Q: The target is the DUF2384 domain-containing protein from Marinobacter.

Target sequence: MHHPPWKLRRLGGGHHQVILGYTHKCDNRNRRYAMDAATQQSRRDAAFQILTTWRLDPQQKDQLLDEYENVLSVLSIADSLYAIYEGDADRASRWPSRPNAAFGGQTPLEAMLSGDCERVRKYLKYHVYNA

Starting binder: SKKEIEEILSGKKEPENIRELLEELKKNKEVARKNPEKVIDLALKVAREFPEAKEIGKKAAFVYIHLKQIIPEEEADKVLIEFFKIAKEKEKKQ

Here is the predicted structure of the unmutated complex.
């Protein structure tokens, strides 16, 4: 006779299958996590390739992409740059290295490495929408 | 040019590479937008036939950014995942 997992599900609502909701929720959570993780990793790899075209060294790329929100910002920044430069990858790749008054004379890359990816993303989105 | 992209999407003509595919899709976004499944299948077919595995990996981000402008993001994510899979498979065989 055995019931701990089943009993926890029936009593706690969070346990299933063996413990009702527990096992069931764990299976669903693991399945969704695995799918999300594959997407997140592929997006991270894409951002890494983009940063290589911006001439960051490997340590700077790893540092920047450690936070997933920065992965999303890099992809959004690249999208905005391609829109601004009409697909000219060479011009788009040079913008992040140019000092910019909007960032106090820092380059956009320096701002991103100091934790301001969102500011760079918003700056470019503003220019795309108001061009 | 519309006949060319429609022949490529229908499988009657093979694009020579990913660059040619992206150029034709950009010229005919309305046709591509109406056929997202065919765009995905064609992009993956081109990636599998591309002889340079490391070039597939390097181009994956570029292709992804362009596809996001043409097809829904969730579909572009599927292509991105498969591009890196294909590149990794080719690297192991080479």
């Amino acid at each position: 006779m055995h019931h701990p997992p089943w009993k926890l599900r029936r009593l706690g609502g969070g346990h299933h299958q063996v413990i009702l909701g527990y096992t069931h929720k764990c299976d669903n959570r693991n399945r969704r996590y695995a799918m999300d993780a594959a997407t997140q990793q592929s997006r991270r790899d894409a951002a890494f390739q983009i940063l290589t075209t911006w001439r960051l060294d490997p340590q700077q790329k790893d540092q920047l992409l450690d936070e997933y929100e920065n992965v999303l910002s890099v992809l959004s920044i690249a999208d905005s740059l391609y829109a601004i430069y009409e697909g000219d990858a060479d011009r788009a790749s040079r913008w992040p290295s140019r000092p910019n008054a909007a960032f106090g004379g820092q380059t956009p890359l320096e701002a991103m490495l100091s934790g301001d990816c969102e500011r760079v993303r918003k700056y470019l989105k503003y220019h795309v929408y108001n061009a | 040019s519309k006949k060319e992209i429609e022949e490529i999407l229908s499988g009657k003509k093979e694009p020579e590479n990913i660059r040619e595919l992206l150029e034709e899709l950009k010229k005919n976004k309305e046709v591509a937008r109406k056929n997202p499944e065919k765009v995905i299948d064609l992009a993956l077919k081109v990636a599998r036939e591309f002889p340079e595995a490391k070039e597939i990996g390097k181009k994956a981000a570029f292709v992804y950014i362009h596809l996001k402008q043409i097809i829904p993001e969730e579909e572009a994510d599927k292509v991105l995942i498969e591009f890196f899979k294909i590149a990794k498979e080719k690297e192991k065989k080479q």

A: Every structure and outcome here is a model's prediction, untested by experiment.

Q: What does G57K do to the starting binder?

A: It is predicted to bind more tightly. The binder's Gly57, in helix 5, only grazes target Gln49, whereas lysine has a long side chain to lay against it. That added contact probably outweighs the loss of binder Tyr64's contact with target Leu75. This candidate becomes the reference, the design that later edits build on and are compared with.

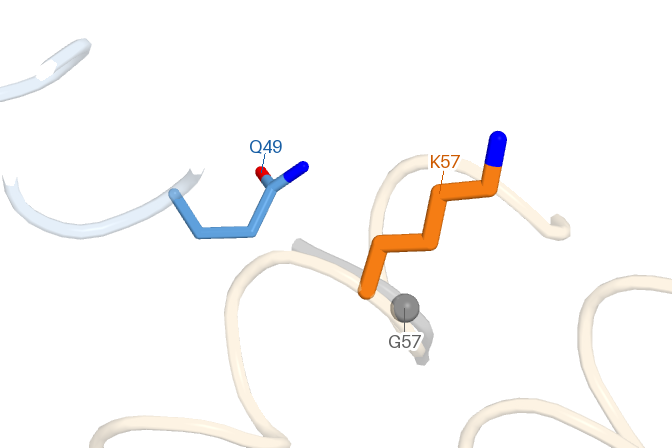
G57K beside target Gln49, with the old side chain gray, the new one orange and target residues blue. Dashes in these pictures mark polar contacts in a single prediction; the discussion ignores those that don't recur across predictions.

Q: How about L80Y?

A: Predicted affinity falls sharply. The binder's Leu80, in helix 6, nestles against target Ser42, Arg43 and Ala46. With tyrosine the model cannot place the binder reliably, perhaps because the ring is too large for that spot. The reference stays.

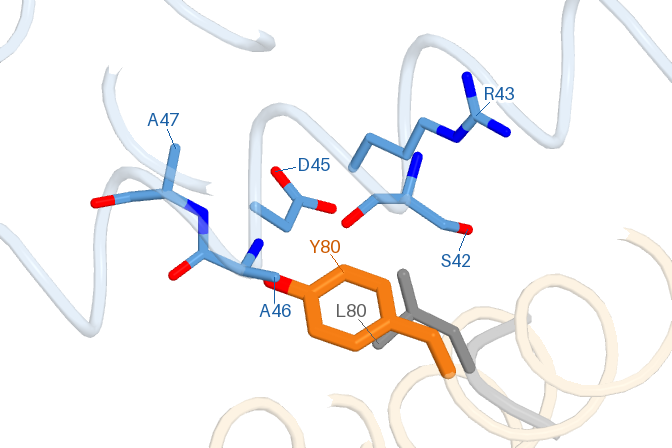
L80Y laid onto the reference's pose, near target Ser42, Arg43, Asp45, Ala46 and Ala47.

Q: And K57M+K58Q+D77E+L80I?

A: This candidate is far less likely to bind, by the model, and is dropped. In the reference, binder Lys57 and Lys58 meet target Gln49, while binder Asp77 and Leu80 both meet target Arg43. Glutamate keeps the charge and isoleucine the hydrophobicity, yet no dependable complex emerges. Exact shape may matter, but no single edit can be blamed.

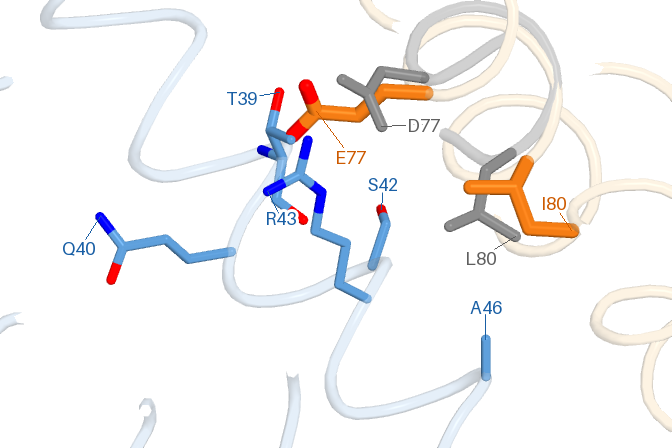
D77E+L80I laid onto the reference's pose, near target Thr39, Gln40, Ser42, Arg43 and Ala46.

Q: What happens with A61K+E73R+L80P+I81V?

A: The set is predicted to impair binding severely and is not kept. Its placement is uncertain, with several plausible causes. Lysine may crowd target Ala46 and Ile50, where binder Ala61 fits. Arginine puts a like charge where binder Glu73 pairs with target Arg43. Proline may disrupt helix 6, and valine offers less to target Ala38 and Thr39.

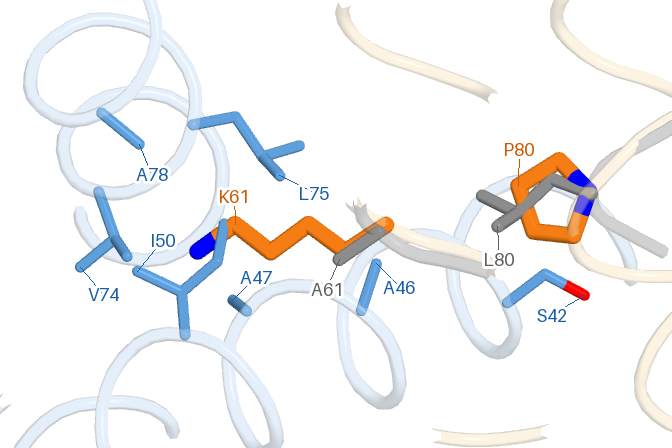
A61K+L80P laid onto the reference's pose, with target residues including Ser42, Ala46, Ile50 and Leu75.

Q: What about D77M alone?

A: It is expected to reduce affinity greatly, so Asp77 stays. That binder aspartate touches target Thr39 and forms a salt bridge with target Arg43. Methionine reaches both but has no charge to pair. The binder moves, and its Tyr64 loses a hydrogen bond to Arg43, suggesting that the salt bridge helps position the neighbouring contacts.

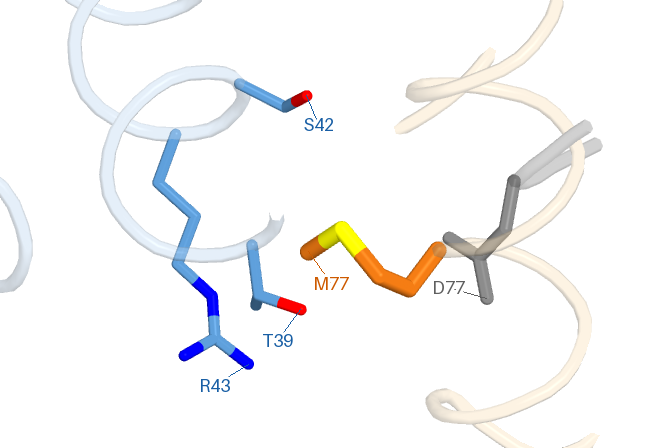
D77M with target Thr39, Ser42 and Arg43.

Q: How does Q69H+K78R fare?

A: Predicted affinity rises, and both edits enter the reference. The binder's Gln69, in helix 5, hydrogen-bonds to target Asp79; histidine keeps that bond and also rests its ring against the aspartate. Binder Arg78 gives up the contact that lysine has with target Met35. Histidine looks the likelier contributor, though the pair is never separated.

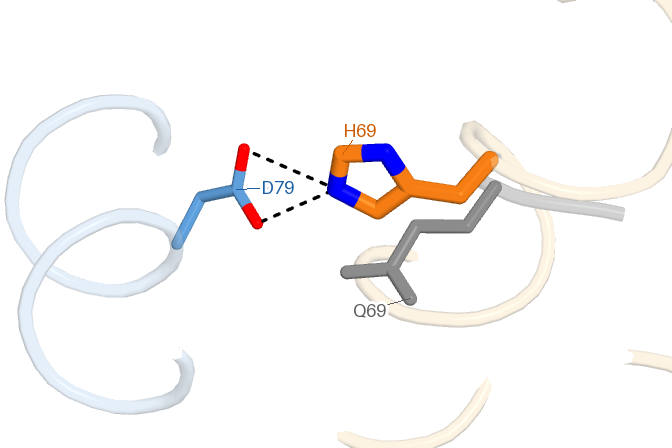
Q69H beside target Asp79.

Q: And H66A+K85R?

A: Predicted affinity is essentially unchanged, and the reference remains. Alanine removes binder His66's contact with target Tyr82, while binder position 85 makes no lasting contact as lysine or arginine. The histidine seems dispensable, unless the two edits offset each other.

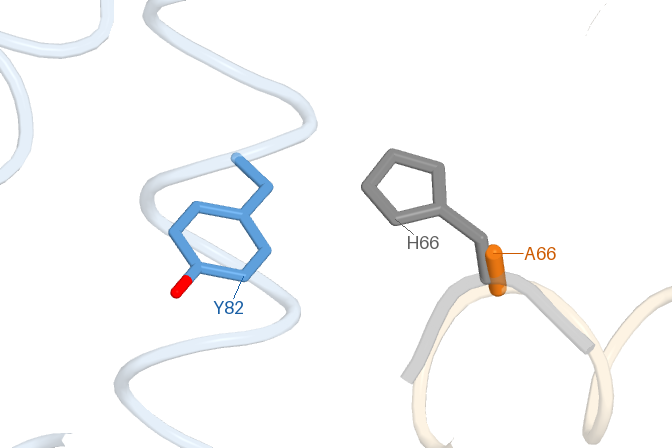
H66A beside target Tyr82.

Q: What comes of N17S+V46A+K58I+K85R?

A: The combination is expected to enhance affinity and becomes the reference. Binder Ile58 brushes target Gln49 and Thr53, where lysine brushes only Gln49; the other edited residues do not engage the target. Elsewhere, binder Glu23 and Phe62 gain contact with target Gly87, in a loop, and Glu23 hydrogen-bonds to its backbone. That may explain the gain, but the contacts don't reveal which edit brings it about.

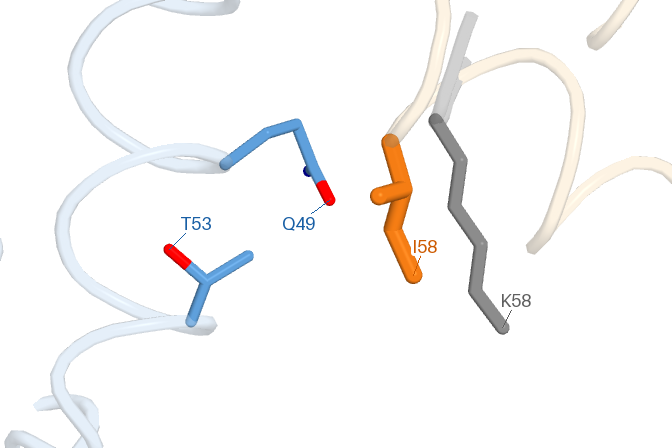
K58I near target Gln49 and Thr53.

Q: What about K26M+K57M+Y64E+F84I?

A: This candidate is predicted to bind much more weakly and is set aside. Binder Met26 loses lysine's salt bridge with target Asp79, and binder Ile84 falls short of target Gln49, which phenylalanine reaches. Binder Met57 still meets Gln49, and Glu64 gains a salt bridge with target Arg43. But the binder shifts and its Glu23 leaves target Gly87, so the new charge pairing apparently cannot compensate.

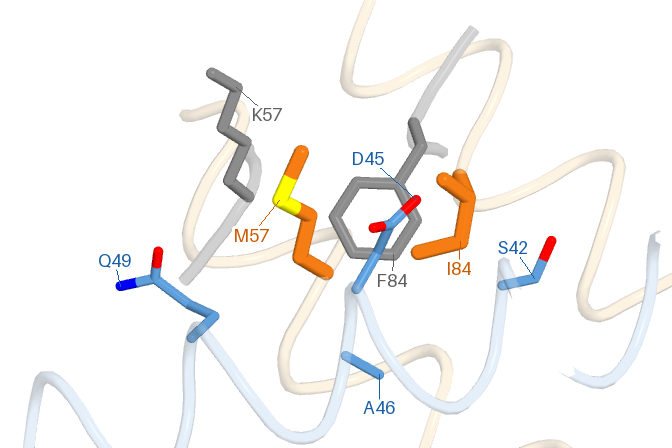
F84I+K57M with target Ser42, Asp45, Ala46 and Gln49.

Q: What does L80V do?

A: Predicted affinity drops steeply, so leucine stays. The shorter valine keeps target Ser42 but loses Arg43 and Ala46. The binder settles differently, and its Glu23 and Phe62 leave target Gly87. Taken with the tyrosine result, this suggests a site closely fitted to leucine's size and shape.

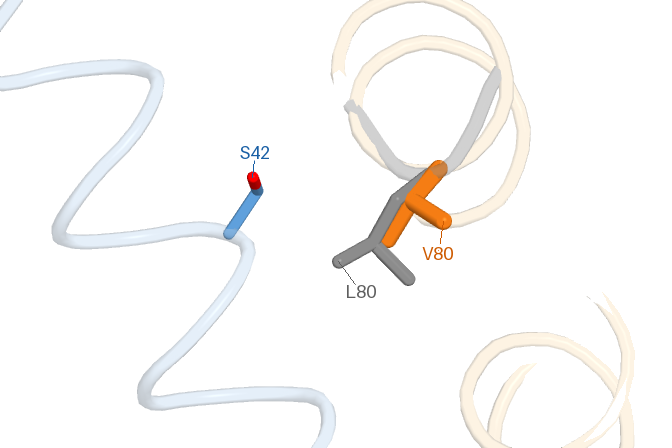
L80V near target Ser42, with the old binder laid onto the new pose.

Q: And R19N+L80V?

A: By the model, this pair is much less likely to bind, and it is discarded. Binder Asn19, in helix 2, lacks arginine's hydrogen bond to the backbone of target Gly87, and binder Val80 only skims target Ser42. A new salt bridge from binder Lys68 to target Asp79 brings no rescue. Since L80V is so costly alone, R19N's share is unclear.

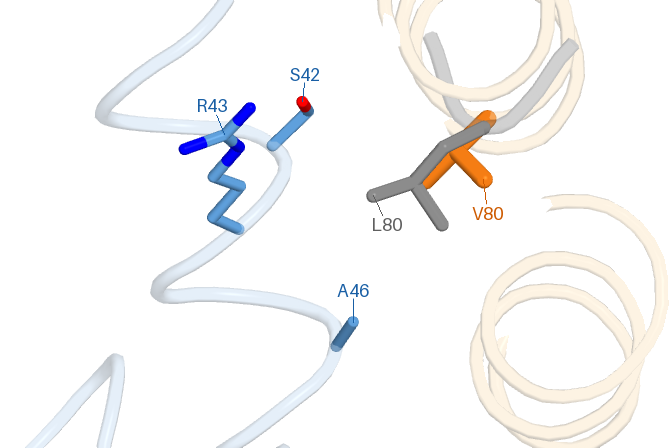
L80V with target Ser42, Arg43 and Ala46.

Q: How about F62L?

A: It is predicted to impair binding, so the reference keeps Phe62. This helix 5 ring spans target Tyr82, Gly87 and Ala89, whereas leucine retains only Tyr82. The binder repositions and its Glu23 loses Gly87 too. The broad, flat ring probably helps seat the binder against the target loop.

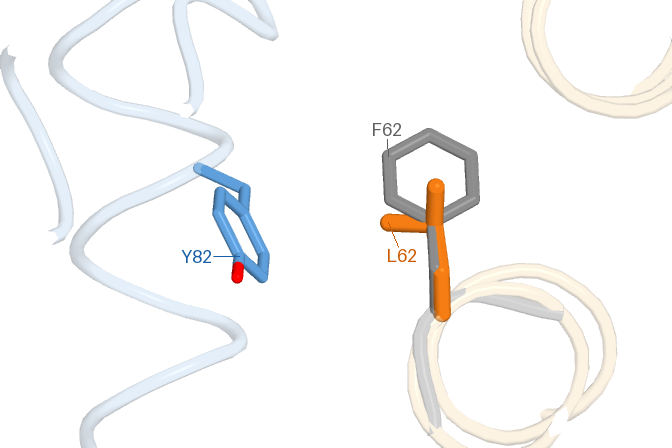
F62L beside target Tyr82, with the old binder laid onto the new pose.

Q: What happens with I58T+F84Y?

A: Predicted affinity falls, and neither edit is kept. Binder Thr58 loses isoleucine's light touch on target Thr53. Binder Tyr84 still lies against target Ser42 and Asp45 and hydrogen-bonds to the backbone of Ala46, but it loses Gln49, as does binder Lys57. The new bond may not repay the lost packing, though either edit could be responsible.

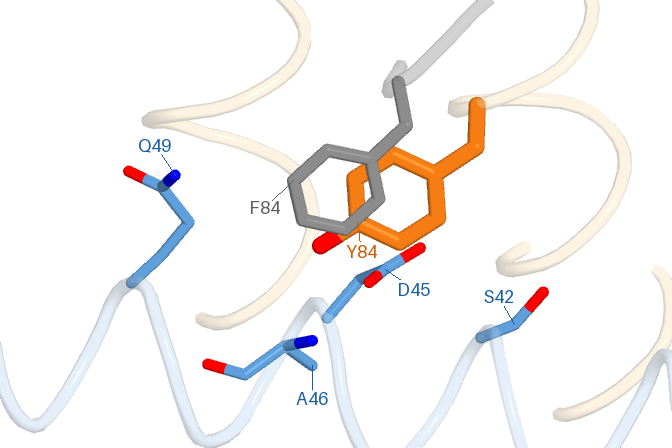
F84Y with target Ser42, Asp45, Ala46 and Gln49.

Q: And D77H+F84L?

A: The pair is expected to reduce affinity drastically and is dropped. Binder His77 gives up target Thr39 and the Arg43 salt bridge, meeting Ser42 and Asp45 instead. Binder Leu84 keeps only target Gln49, losing Ser42, Asp45 and Ala46. The binder is displaced, plausibly because helix 6 loses both a charged and an aromatic anchor.

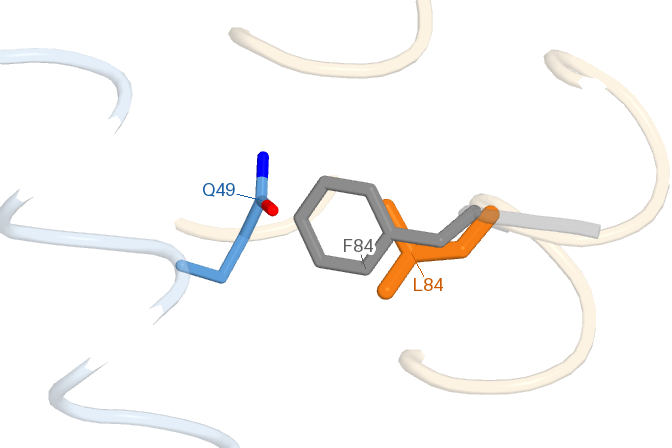
F84L beside target Gln49, with the old binder laid onto the new pose.

Q: What about R19A+A61L+Y64F+D77N?

A: The candidate is far less likely to bind, by the model, so the reference stands. No trustworthy arrangement emerges to explain it. Chemically, the edits remove binder Arg19's hydrogen-bonding side chain at target Gly87, along with the binder's Tyr64 hydroxyl and Asp77 charge at target Arg43. Binder Leu61 may also crowd target Ala46 and Ile50.

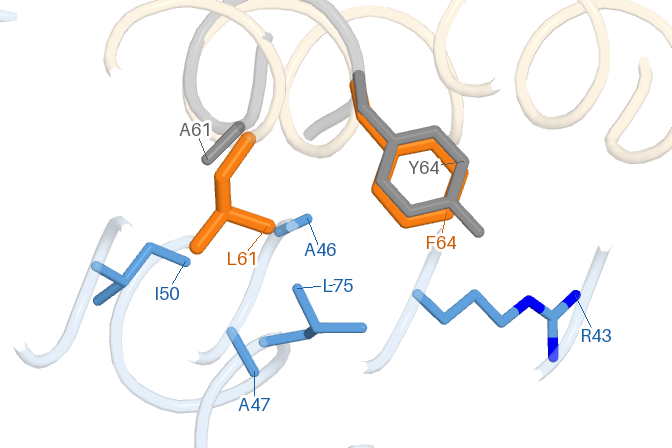
A61L+Y64F laid onto the reference's pose, near target Arg43, Ala46, Ala47, Ile50 and Leu75.

Q: How does I65V+D77S+I81V+F84R fare?

A: It is predicted to bind far more weakly and is not carried forward. Binder Val65 keeps target Tyr82 but trades Leu75 and Asp79 for Ala78. In the binder's helix 6, Ser77 loses the salt bridge to target Arg43, Val81 loses target Ala38, and Arg84 merely grazes target Asp45. The binder shifts, probably from the combined loss of packing and charge pairing.

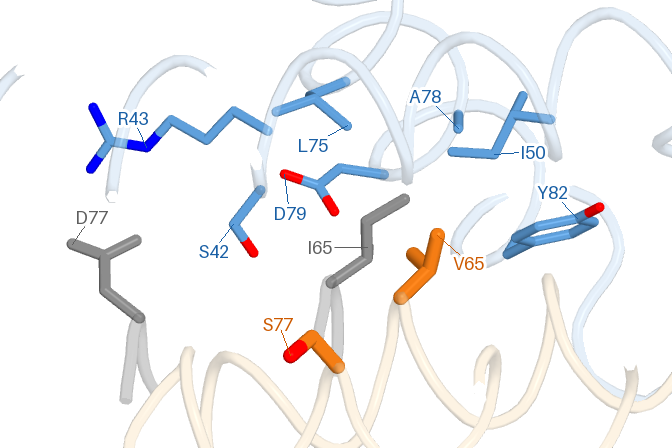
I65V+D77S with target residues including Ser42, Arg43, Leu75, Ala78, Asp79 and Tyr82.

Q: What does E23R+K26E do?

A: Predicted affinity declines, and the reference is unchanged. Both charges are reversed in the binder's helix 2, and neither new residue holds the target. Binder Glu23's hydrogen bond to the target Gly87 backbone disappears, as does binder Lys26's salt bridge with target Asp79, which glutamate would tend to repel.

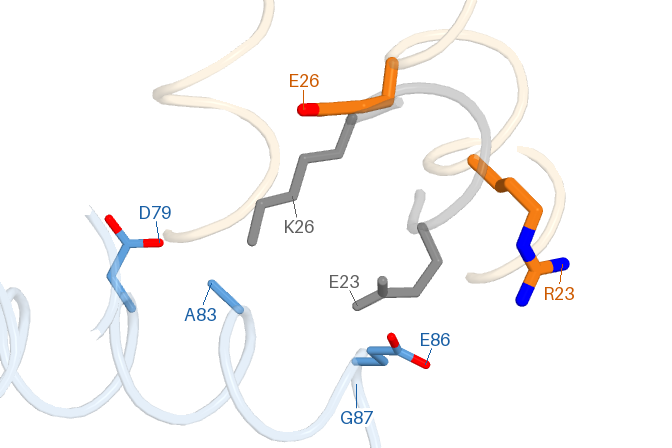
E23R+K26E near target Asp79, Ala83, Glu86 and Gly87.

Q: And R19K+F62M?

A: These edits are predicted to impair binding greatly and are dropped. Binder Lys19 keeps the positive charge but not arginine's bond to the target Gly87 backbone. Binder Met62 holds target Tyr82 while losing Gly87 and Ala89. The binder shifts and its Glu23 lets go as well, suggesting that these loop contacts support one another.

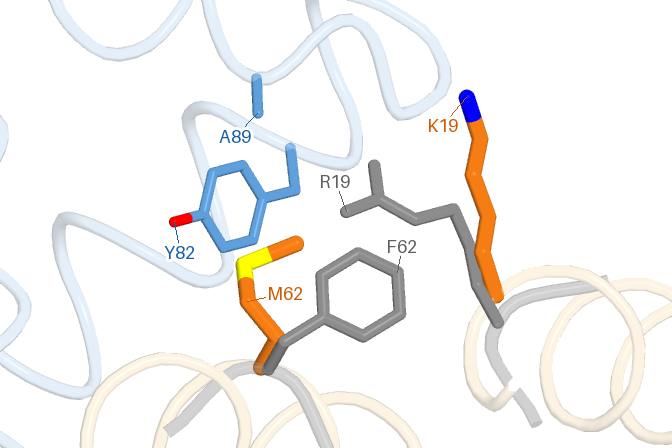
F62M+R19K near target Tyr82 and Ala89, with the old binder laid onto the new pose.

Q: What about K26R+F62L?

A: The pair is expected to reduce affinity and is not adopted. Binder Arg26 trades the salt bridge with target Asp79 for a hydrogen bond to the target Glu86 backbone. Binder Leu62 again keeps only target Tyr82, and the binder moves. The outcome resembles F62L alone, so arginine shows no sign of making up for the missing ring.

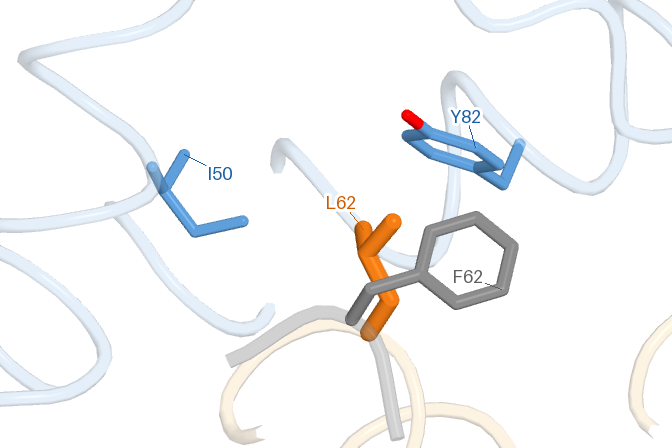
F62L near target Ile50 and Tyr82, with the old binder laid onto the new pose.

Q: Which design comes out best overall?

A: The reference carrying N17S+V46A+G57K+K58I+Q69H+K78R+K85R. It is predicted to bind far more tightly than the starting binder, and the model is confident in its interface.

Final binder: SKKEIEEILSGKKEPESIRELLEELKKNKEVARKNPEKVIDLALKAAREFPEAKEIKIKAAFVYIHLKHIIPEEEADRVLIEFFRIAKEKEKKQ

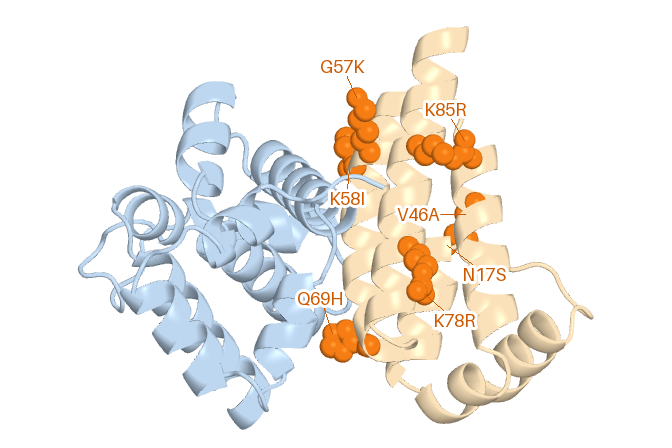
The final complex, with the target pale blue, the binder pale orange and side chains that differ from the start as orange spheres.

Q: What does this target want from a binder?

A: Around target Arg43, the predictions favor binder Asp77 for a salt bridge and Leu80 for a close fit, the positions most clearly supported by single edits. Binder Glu73 adds negative charge there and Tyr64 a hydrogen bond. Along the same target helix, they favor a long side chain such as lysine at binder position 57, against Gln49. Less certainly, they favor binder Phe84 across target Ser42 to Gln49, a small Ala61 at target Ala46 and Ile50, and Ile81 at target Ala38.

At target Tyr82 and the Gly87 loop, they favor binder Phe62's aromatic ring, with Arg19 and Glu23 bonding to the loop backbone. Target Asp79 is met by the binder's positive Lys26, hydrogen-bonding His69 and hydrophobic Ile65, though their support comes only from combined edits. Binder position 66 appears tolerant.

The predictions argue against resizing binder Leu80, removing Asp77's charge, replacing Phe62's ring or reversing the charges at positions 23 and 26 together. A new hydrogen bond or salt bridge is not expected to help if it comes at the cost of these contacts.